Edits to a minibinder against a DUF3304 domain-containing protein

Target, a DUF3304 domain-containing protein from Aquitalea: MNYQLYRNMLARLCSALLAGGLLSSCVSLGPGDMGVALTAINYTEDDYDAVGIAMPDDIKTFEAMDRVSAYGGSGTMCCVALPEKWQPGMKIVVLTQAGTKAKTLEEWDKEKIPVIPHQVDVPRYTMPARVWIQIMSPDKVLVTVSNYSPENPNWPGEIKGGPIPSVEYRRKIWLRDYKIMTNDLRVLEQGVKENPEKEKLYSRNIEYLKGKIKLMELKKP

Starting minibinder, 63 residues: MALEENLPDTQKAELKKVEAIKDPKKKLKALIPERKTHRRRFGSSVAAEILFQELYEEYKKES

Here is the predicted structure of the unmutated complex.
Amino acid sequence: MNYQLYRNMLARLCSALLAGGLLSSCVSLGPGDMGVALTAINYTEDDYDAVGIAMPDDIKTFEAMDRVSAYGGSGTMCCVALPEKWQPGMKIVVLTQAGTKAKTLEEWDKEKIPVIPHQVDVPRYTMPARVWIQIMSPDKVLVTVSNYSPENPNWPGEIKGGPIPSVEYRRKIWLRDYKIMTNDLRVLEQGVKENPEKEKLYSRNIEYLKGKIKLMELKKP
Amino acid sequence: MALEENLPDTQKAELKKVEAIKDPKKKLKALIPERKTHRRRFGSSVAAEILFQELYEEYKKES
């Protein structure tokens, strides 16, 4: 029997048992007692190609991860093991990998984006719950253990509320999107001009783009 | 008229890698995440969405 497989199987079994089963199931040789879900929240203007938790035995490798847009949240990730009882000095390793900033193929070919480990303190909890990763800057990553989201009045974390995009960021995205839509309209209209049979394929999208561009011009941040 | 004119150079390069895949089923599978990556990183482009749908239909016929 494979020792590592045995350990992993026992840890998973213990993580699945919540109520009365704890009396009979506390025969774990694995890392933690309870698997909990994770969510990441990005309070920065930078995209992250990956945010998550490191493997217990390899701090450079993601055990769980998701992509997180600027000022956005991840989906639910699963799972990290948390002890039933919090212990002073508990840490987890959060991994981040920034998104590309390259605009050209030459820039992209030269770009090397490392996976950065962060040793993060796990705040006191009375009971295992969802782990929230809050990215405040490239060098500042916080964790909160909570069944509540940051917007909830019962949120125990220091950083309250969700991310709020800056006016500067909203203007940058508006300009990017505006350039895309105006260029798309030109491309589609030229496509119909060159090949009239594409009218059926493109006409609804052309009308959509014209309407959307007008709305964007009215709502420029 | 080339719908890919609106794609960043980095995404054009990734699509060339997808086109080079010999196995039609793997080729089709590789297209799907590139479409999602475009939406997330480069904003939503109507022309790009049309291109991705046309590529999807073409690769599906090959598989």

The site has two main parts. On one side, target helices present the nonpolar V187, L188, Y202 and Y208 beside the acidic D184. The binder covers them with its N-terminal loop and the start of helix 3, where S45 and the backbone of V46 and A47 hydrogen-bond to target D184. On the other side, binder helices 1 and 2 meet the target stretch from T100 to W108, with the charged target residues D49 and R67 nearby.

All structures and binding effects here are computed predictions, not experimental measurements. Each step edits the baseline, meaning the best design so far, and is compared with it.

1. L3T, in the binder's N-terminal loop, makes predicted binding much weaker. L3 only grazes target V187, L188 and Y202, and the variant cannot be placed reliably on the target. A shorter, more polar side chain plausibly suits this nonpolar patch less well, though such light contacts do not account for the size of the loss.

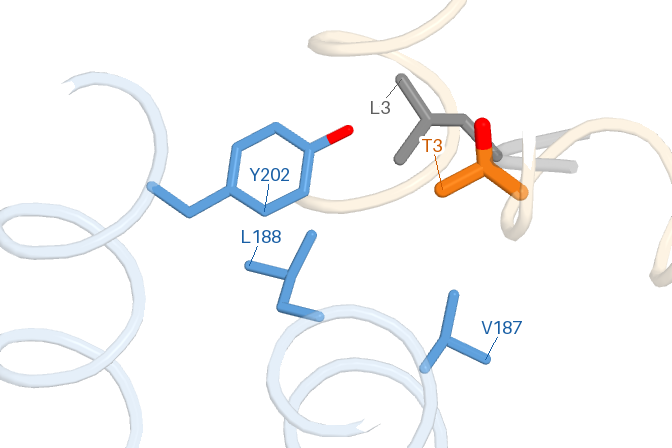
L3T beside target V187, L188 and Y202, with the old side chain in gray, the new one in orange and target residues in blue. In every panel, a dashed line is a polar contact in that particular model; a bond that most other predictions lack is treated as absent in the text.

2. With N6D and R41K, the design scores below the baseline. Loop residue N6 hydrogen-bonds to target N183 and D184, while R41 in helix 2 forms a salt bridge with target D49 and rests against T100. The variant has no dependable pose. Aspartate may be repelled by D184, and lysine offers fewer hydrogen bonds than arginine, but the two effects cannot be separated.

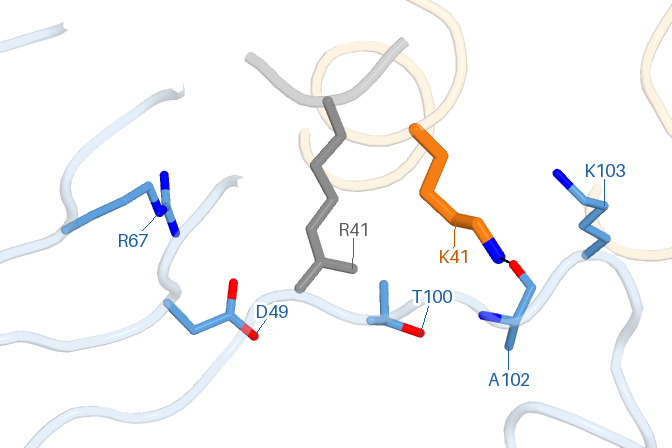
R41K with target D49, R67, T100, A102 and K103.

3. M1R with N6Y is less likely to bind, by the model. Binder M1 lies on target V187, Q190 and G191 and makes a backbone hydrogen bond to E194, whereas R1 finds no lasting partner. Y6 trades the asparagine's hydrogen bonds for contact with target V187. The binder shifts, and although R41 and A47 gain contacts, T10, A13 and E14 in helix 1 lose some with target L105 or W108. Either edit could be responsible.

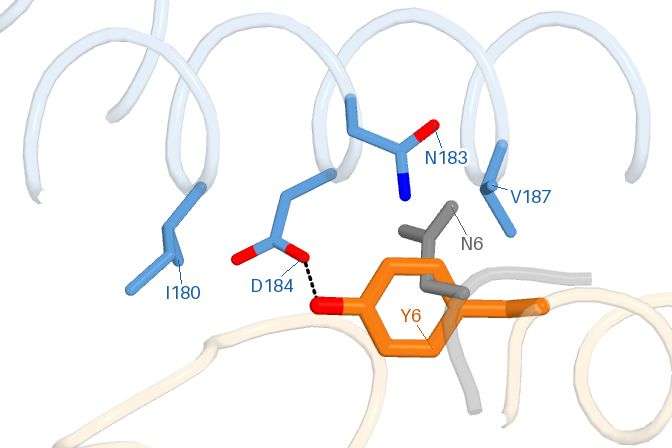
N6Y with target I180, N183, D184 and V187, the old binder overlaid on the new pose.

4. T37L, in helix 2, makes predicted binding much stronger. T37 has no consistent contact with the target, while L37 nestles against T104, L105 and W108. The likely reason is that a longer, nonpolar side chain can reach and bury this hydrophobic surface. The pose also moves: binder T10 leaves target W108 and hydrogen-bonds to the backbone of K103, and binder N6 loses its bond to target N183. T37L joins the baseline.

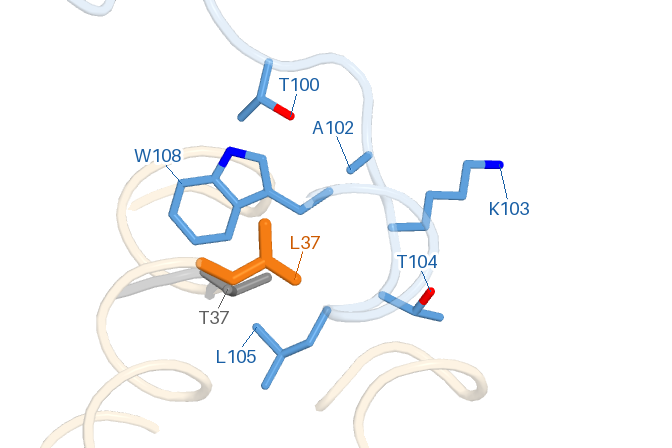
T37L with target T100, A102, K103, T104, L105 and W108, the old binder overlaid on the new pose.

5. T10S and P33A together leave predicted binding about the same. In helix 1, S10 keeps both the packing against target K103 and the hydrogen bond to its backbone, as might be expected of another small hydroxyl residue. In helix 2, A33 touches target L105 as proline does. Neither edit is kept.

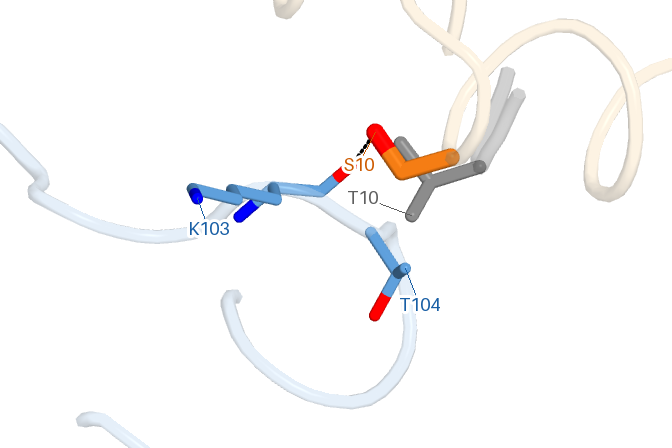
T10S with target K103 and T104.

6. The pair L3V and E54W scores far below the baseline. V3 sits against target V187, but W54 in helix 3 makes no stable contact where E54 brushes target Y202. Binder V46 also loses target Y208. This is a second loss involving a shorter, beta-branched residue at position 3, which suggests that leucine's shape matters, although the tryptophan may share the blame.

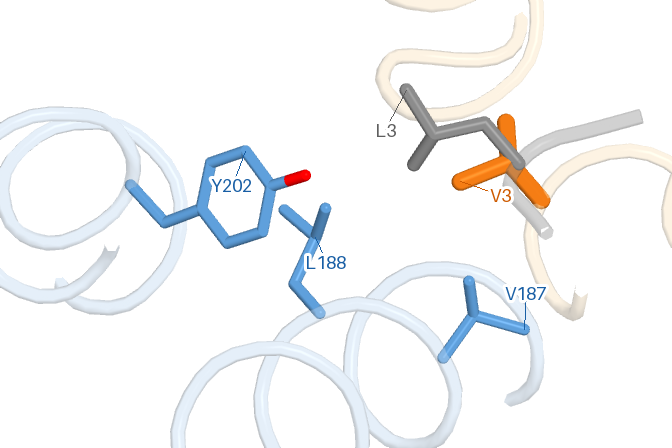
L3V with target V187, L188 and Y202.

7. Combining T10Y and R40S gives much weaker predicted binding. Y10 lies against target T104 and L105 but gives up the hydrogen bond to the K103 backbone. R40, in helix 2, packs against target D49, R67 and W108 and forms a salt bridge with D49, while S40 only hydrogen-bonds to R67. Its binder neighbours K36 and R41 lose contacts too. Both edits remove interactions, so both may contribute.

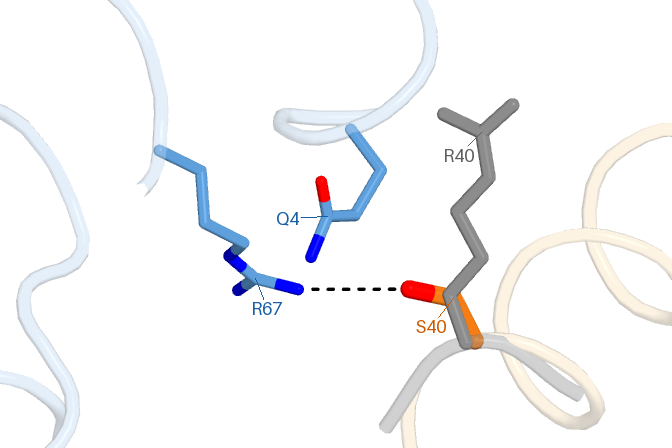
R40S with target Q4 and R67, the old binder overlaid on the new pose.

8. R40N alone is less likely to bind, by the model. Asparagine scarcely reaches target R67, T100 and W108, the salt bridge with D49 disappears, and binder T10 loses its hydrogen bond to target K103. Removing a positive charge from beside R67 evidently does not compensate. The side chain is probably too short to fill this space.

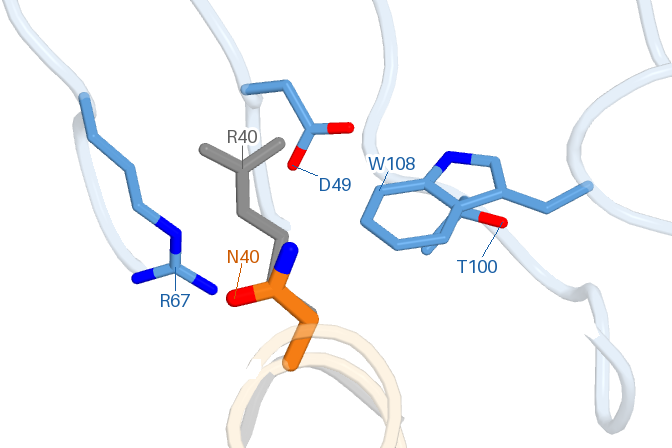
R40N with target D49, R67, T100 and W108.

9. With R40W and A47Y, the design scores far below the baseline. The model finds no reliable arrangement, so only the old contacts offer guidance. Besides giving up R40's salt bridge, the variant puts a large ring where binder A47 sits close against target D184. Crowding at the start of helix 3 is a plausible cause, but tryptophan may also fit poorly at position 40.

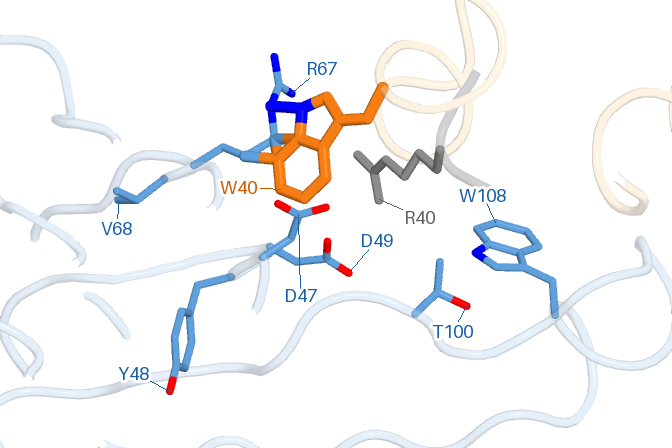
R40W with target D47, Y48, D49, R67, V68, T100 and W108.

10. R40E with R41E makes predicted binding much weaker. In the baseline, R40 pairs with target D49, and R41 runs along T100 to A102, hydrogen-bonding to the backbone of K101 and A102. The variant's pose is uncertain. Glutamate would be expected to repel D49 and cannot donate hydrogen bonds to backbone carbonyls, so either charge reversal could do harm.

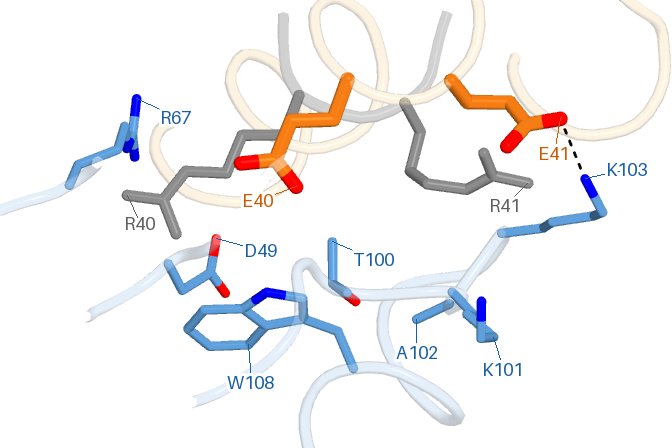
R40E and R41E with target D49, R67, T100, K101, A102, K103 and W108.

11. N6A together with E34L scores above the baseline. A6 gives up the hydrogen bond to target D184 and only skims the surface, so that bond appears dispensable. In helix 2, L34 contacts target L105 as E34 does, but offers it a nonpolar partner, which may be the better match. Binder A47 gains contact with target L188, while binder R41 comes near the like charge of target K103. Neither edit is tested alone, and both enter the baseline.

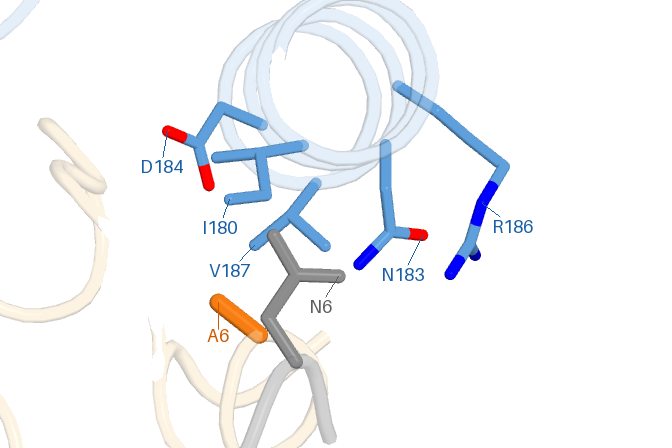
N6A with target I180, N183, D184, R186 and V187.

12. E14A with A47Q is much less likely to bind, by the model. E14, in helix 1, lies against target T104 and L105 and hydrogen-bonds to the L105 backbone. Alanine keeps none of this, and binder T10 also loses its packing on target K103. Q47 still touches target D184 and L188, but the backbone hydrogen bond to D184 is gone. Losing a hydrogen bond on each side of the site may explain the drop.

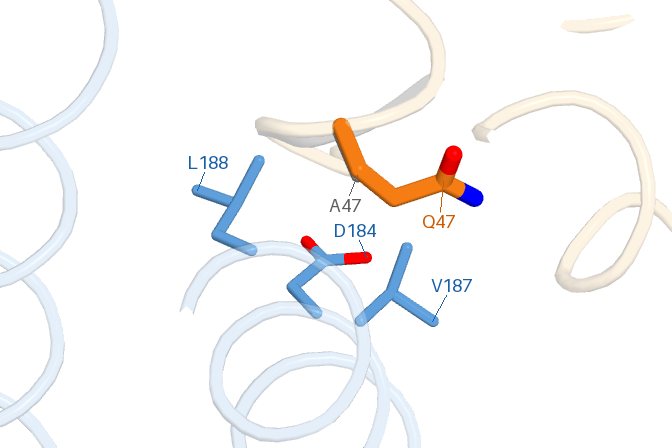
A47Q with target D184, V187 and L188.

13. R40F scores about level with the baseline. The ring packs against target D49, R67 and W108, and a backbone hydrogen bond to R67 appears. The salt bridge is lost, but so is the like charge beside R67. Elsewhere, binder M1 loses contacts while L3 and E54 gain them. Set beside R40N, this suggests that filling the space can stand in for the charge. The baseline keeps R40.

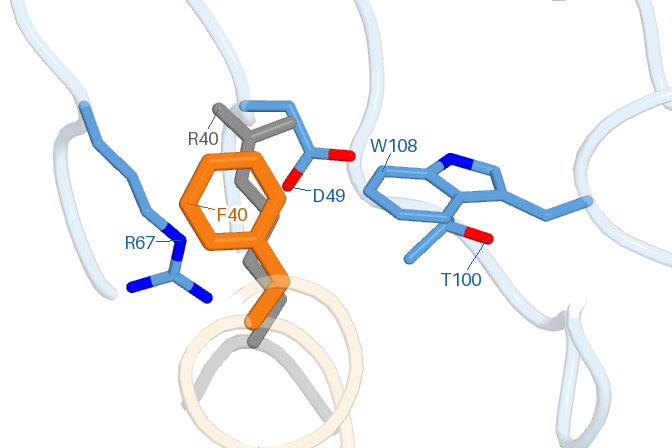
R40F with target D49, R67, T100 and W108.

14. After E5V, predicted binding is essentially unchanged. Glutamate and valine alike sit at the fringe of target N183, R186 and V187, so this loop side chain seems to matter little. Binder A47 loses contact with target L188 at no evident cost. The edit is not carried forward.

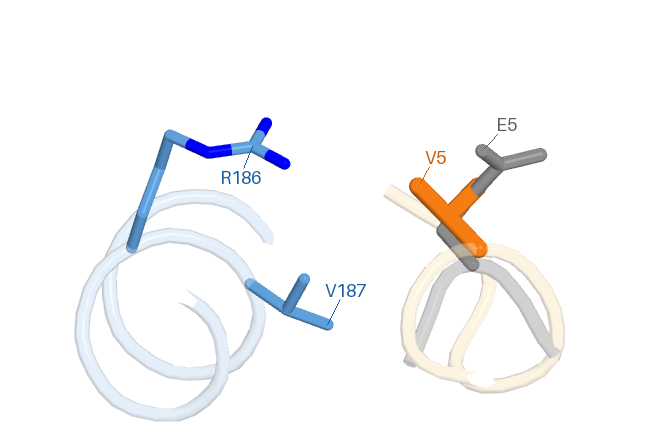
E5V with target R186 and V187.

15. P33S is more likely to bind, by the model. Both residues make only glancing contact with target L105 and W108, so direct contacts do not explain the gain. Replacing proline may let helix 2 settle differently: binder L37 now reaches target K103, while T10 and E14 each lose some packing. Yet P33A, paired with T10S on an earlier baseline, brings no gain, so proline removal is an uncertain explanation. P33S joins the baseline.

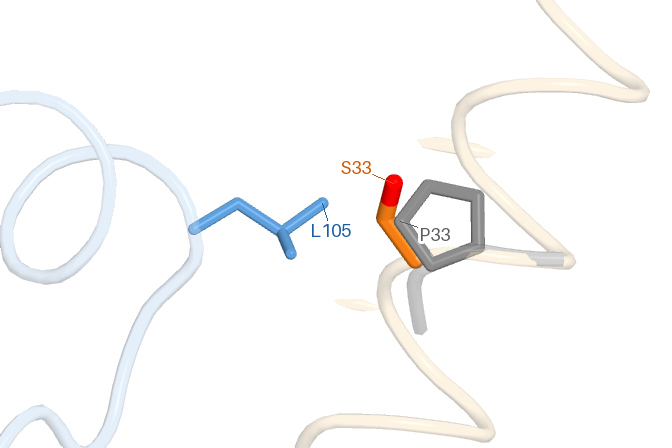
P33S with target L105.

16. E14D with R40G gives weaker predicted binding. D14 preserves the hydrogen bond to the target L105 backbone and touches T104 and L105. G40, with no side chain, loses the salt bridge to target D49 and the packing on T100 and W108. New contacts from binder T10 and L37 do not make up the difference. The glycine is the likelier cause, given R40N, but it is not isolated here.

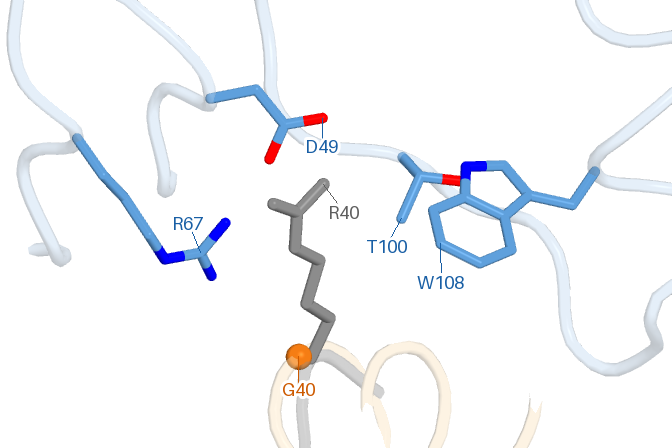
R40G with target D49, R67, T100 and W108.

The best design overall comes from step 15. It carries N6A, P33S, E34L and T37L, scores far above the start, and has a confidently predicted interface.

Final minibinder: MALEEALPDTQKAELKKVEAIKDPKKKLKALISLRKLHRRRFGSSVAAEILFQELYEEYKKES

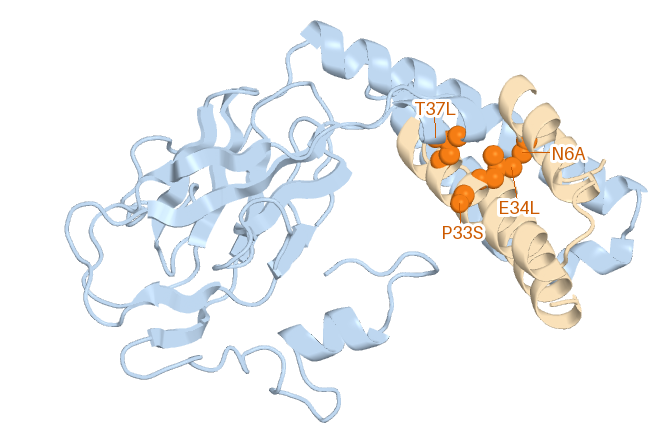
The whole final complex, with the target in pale blue, the binder in pale orange and the side chains that differ from the start as orange spheres.

The predictions favor a binder that covers target T104, L105 and W108 with nonpolar side chains from helix 2. Leucine at binder position 37 has the clearest support, while leucine at 34 is supported only together with alanine at 6. Serine is preferred to proline at 33, for unclear reasons. Around this patch, binder E14 and R41 hydrogen-bond to the target backbone, which suggests keeping an acceptor at 14 and a long donor at 41. Position 40 does best with a side chain that spans target D49 and W108, either arginine or phenylalanine.

On the other side, the favored designs hold target D184 with binder S45 and the backbone of V46, keep a small residue at 47, and cover the nonpolar helical surface with M1, V46 and I50, with leucine retained at 3. The edits that lower predicted binding on their own are threonine at 3 and asparagine at 40. Paired edits also argue, less directly, against valine at 3, very small residues at 40, acidic residues at 40 and 41, and bulk at 47.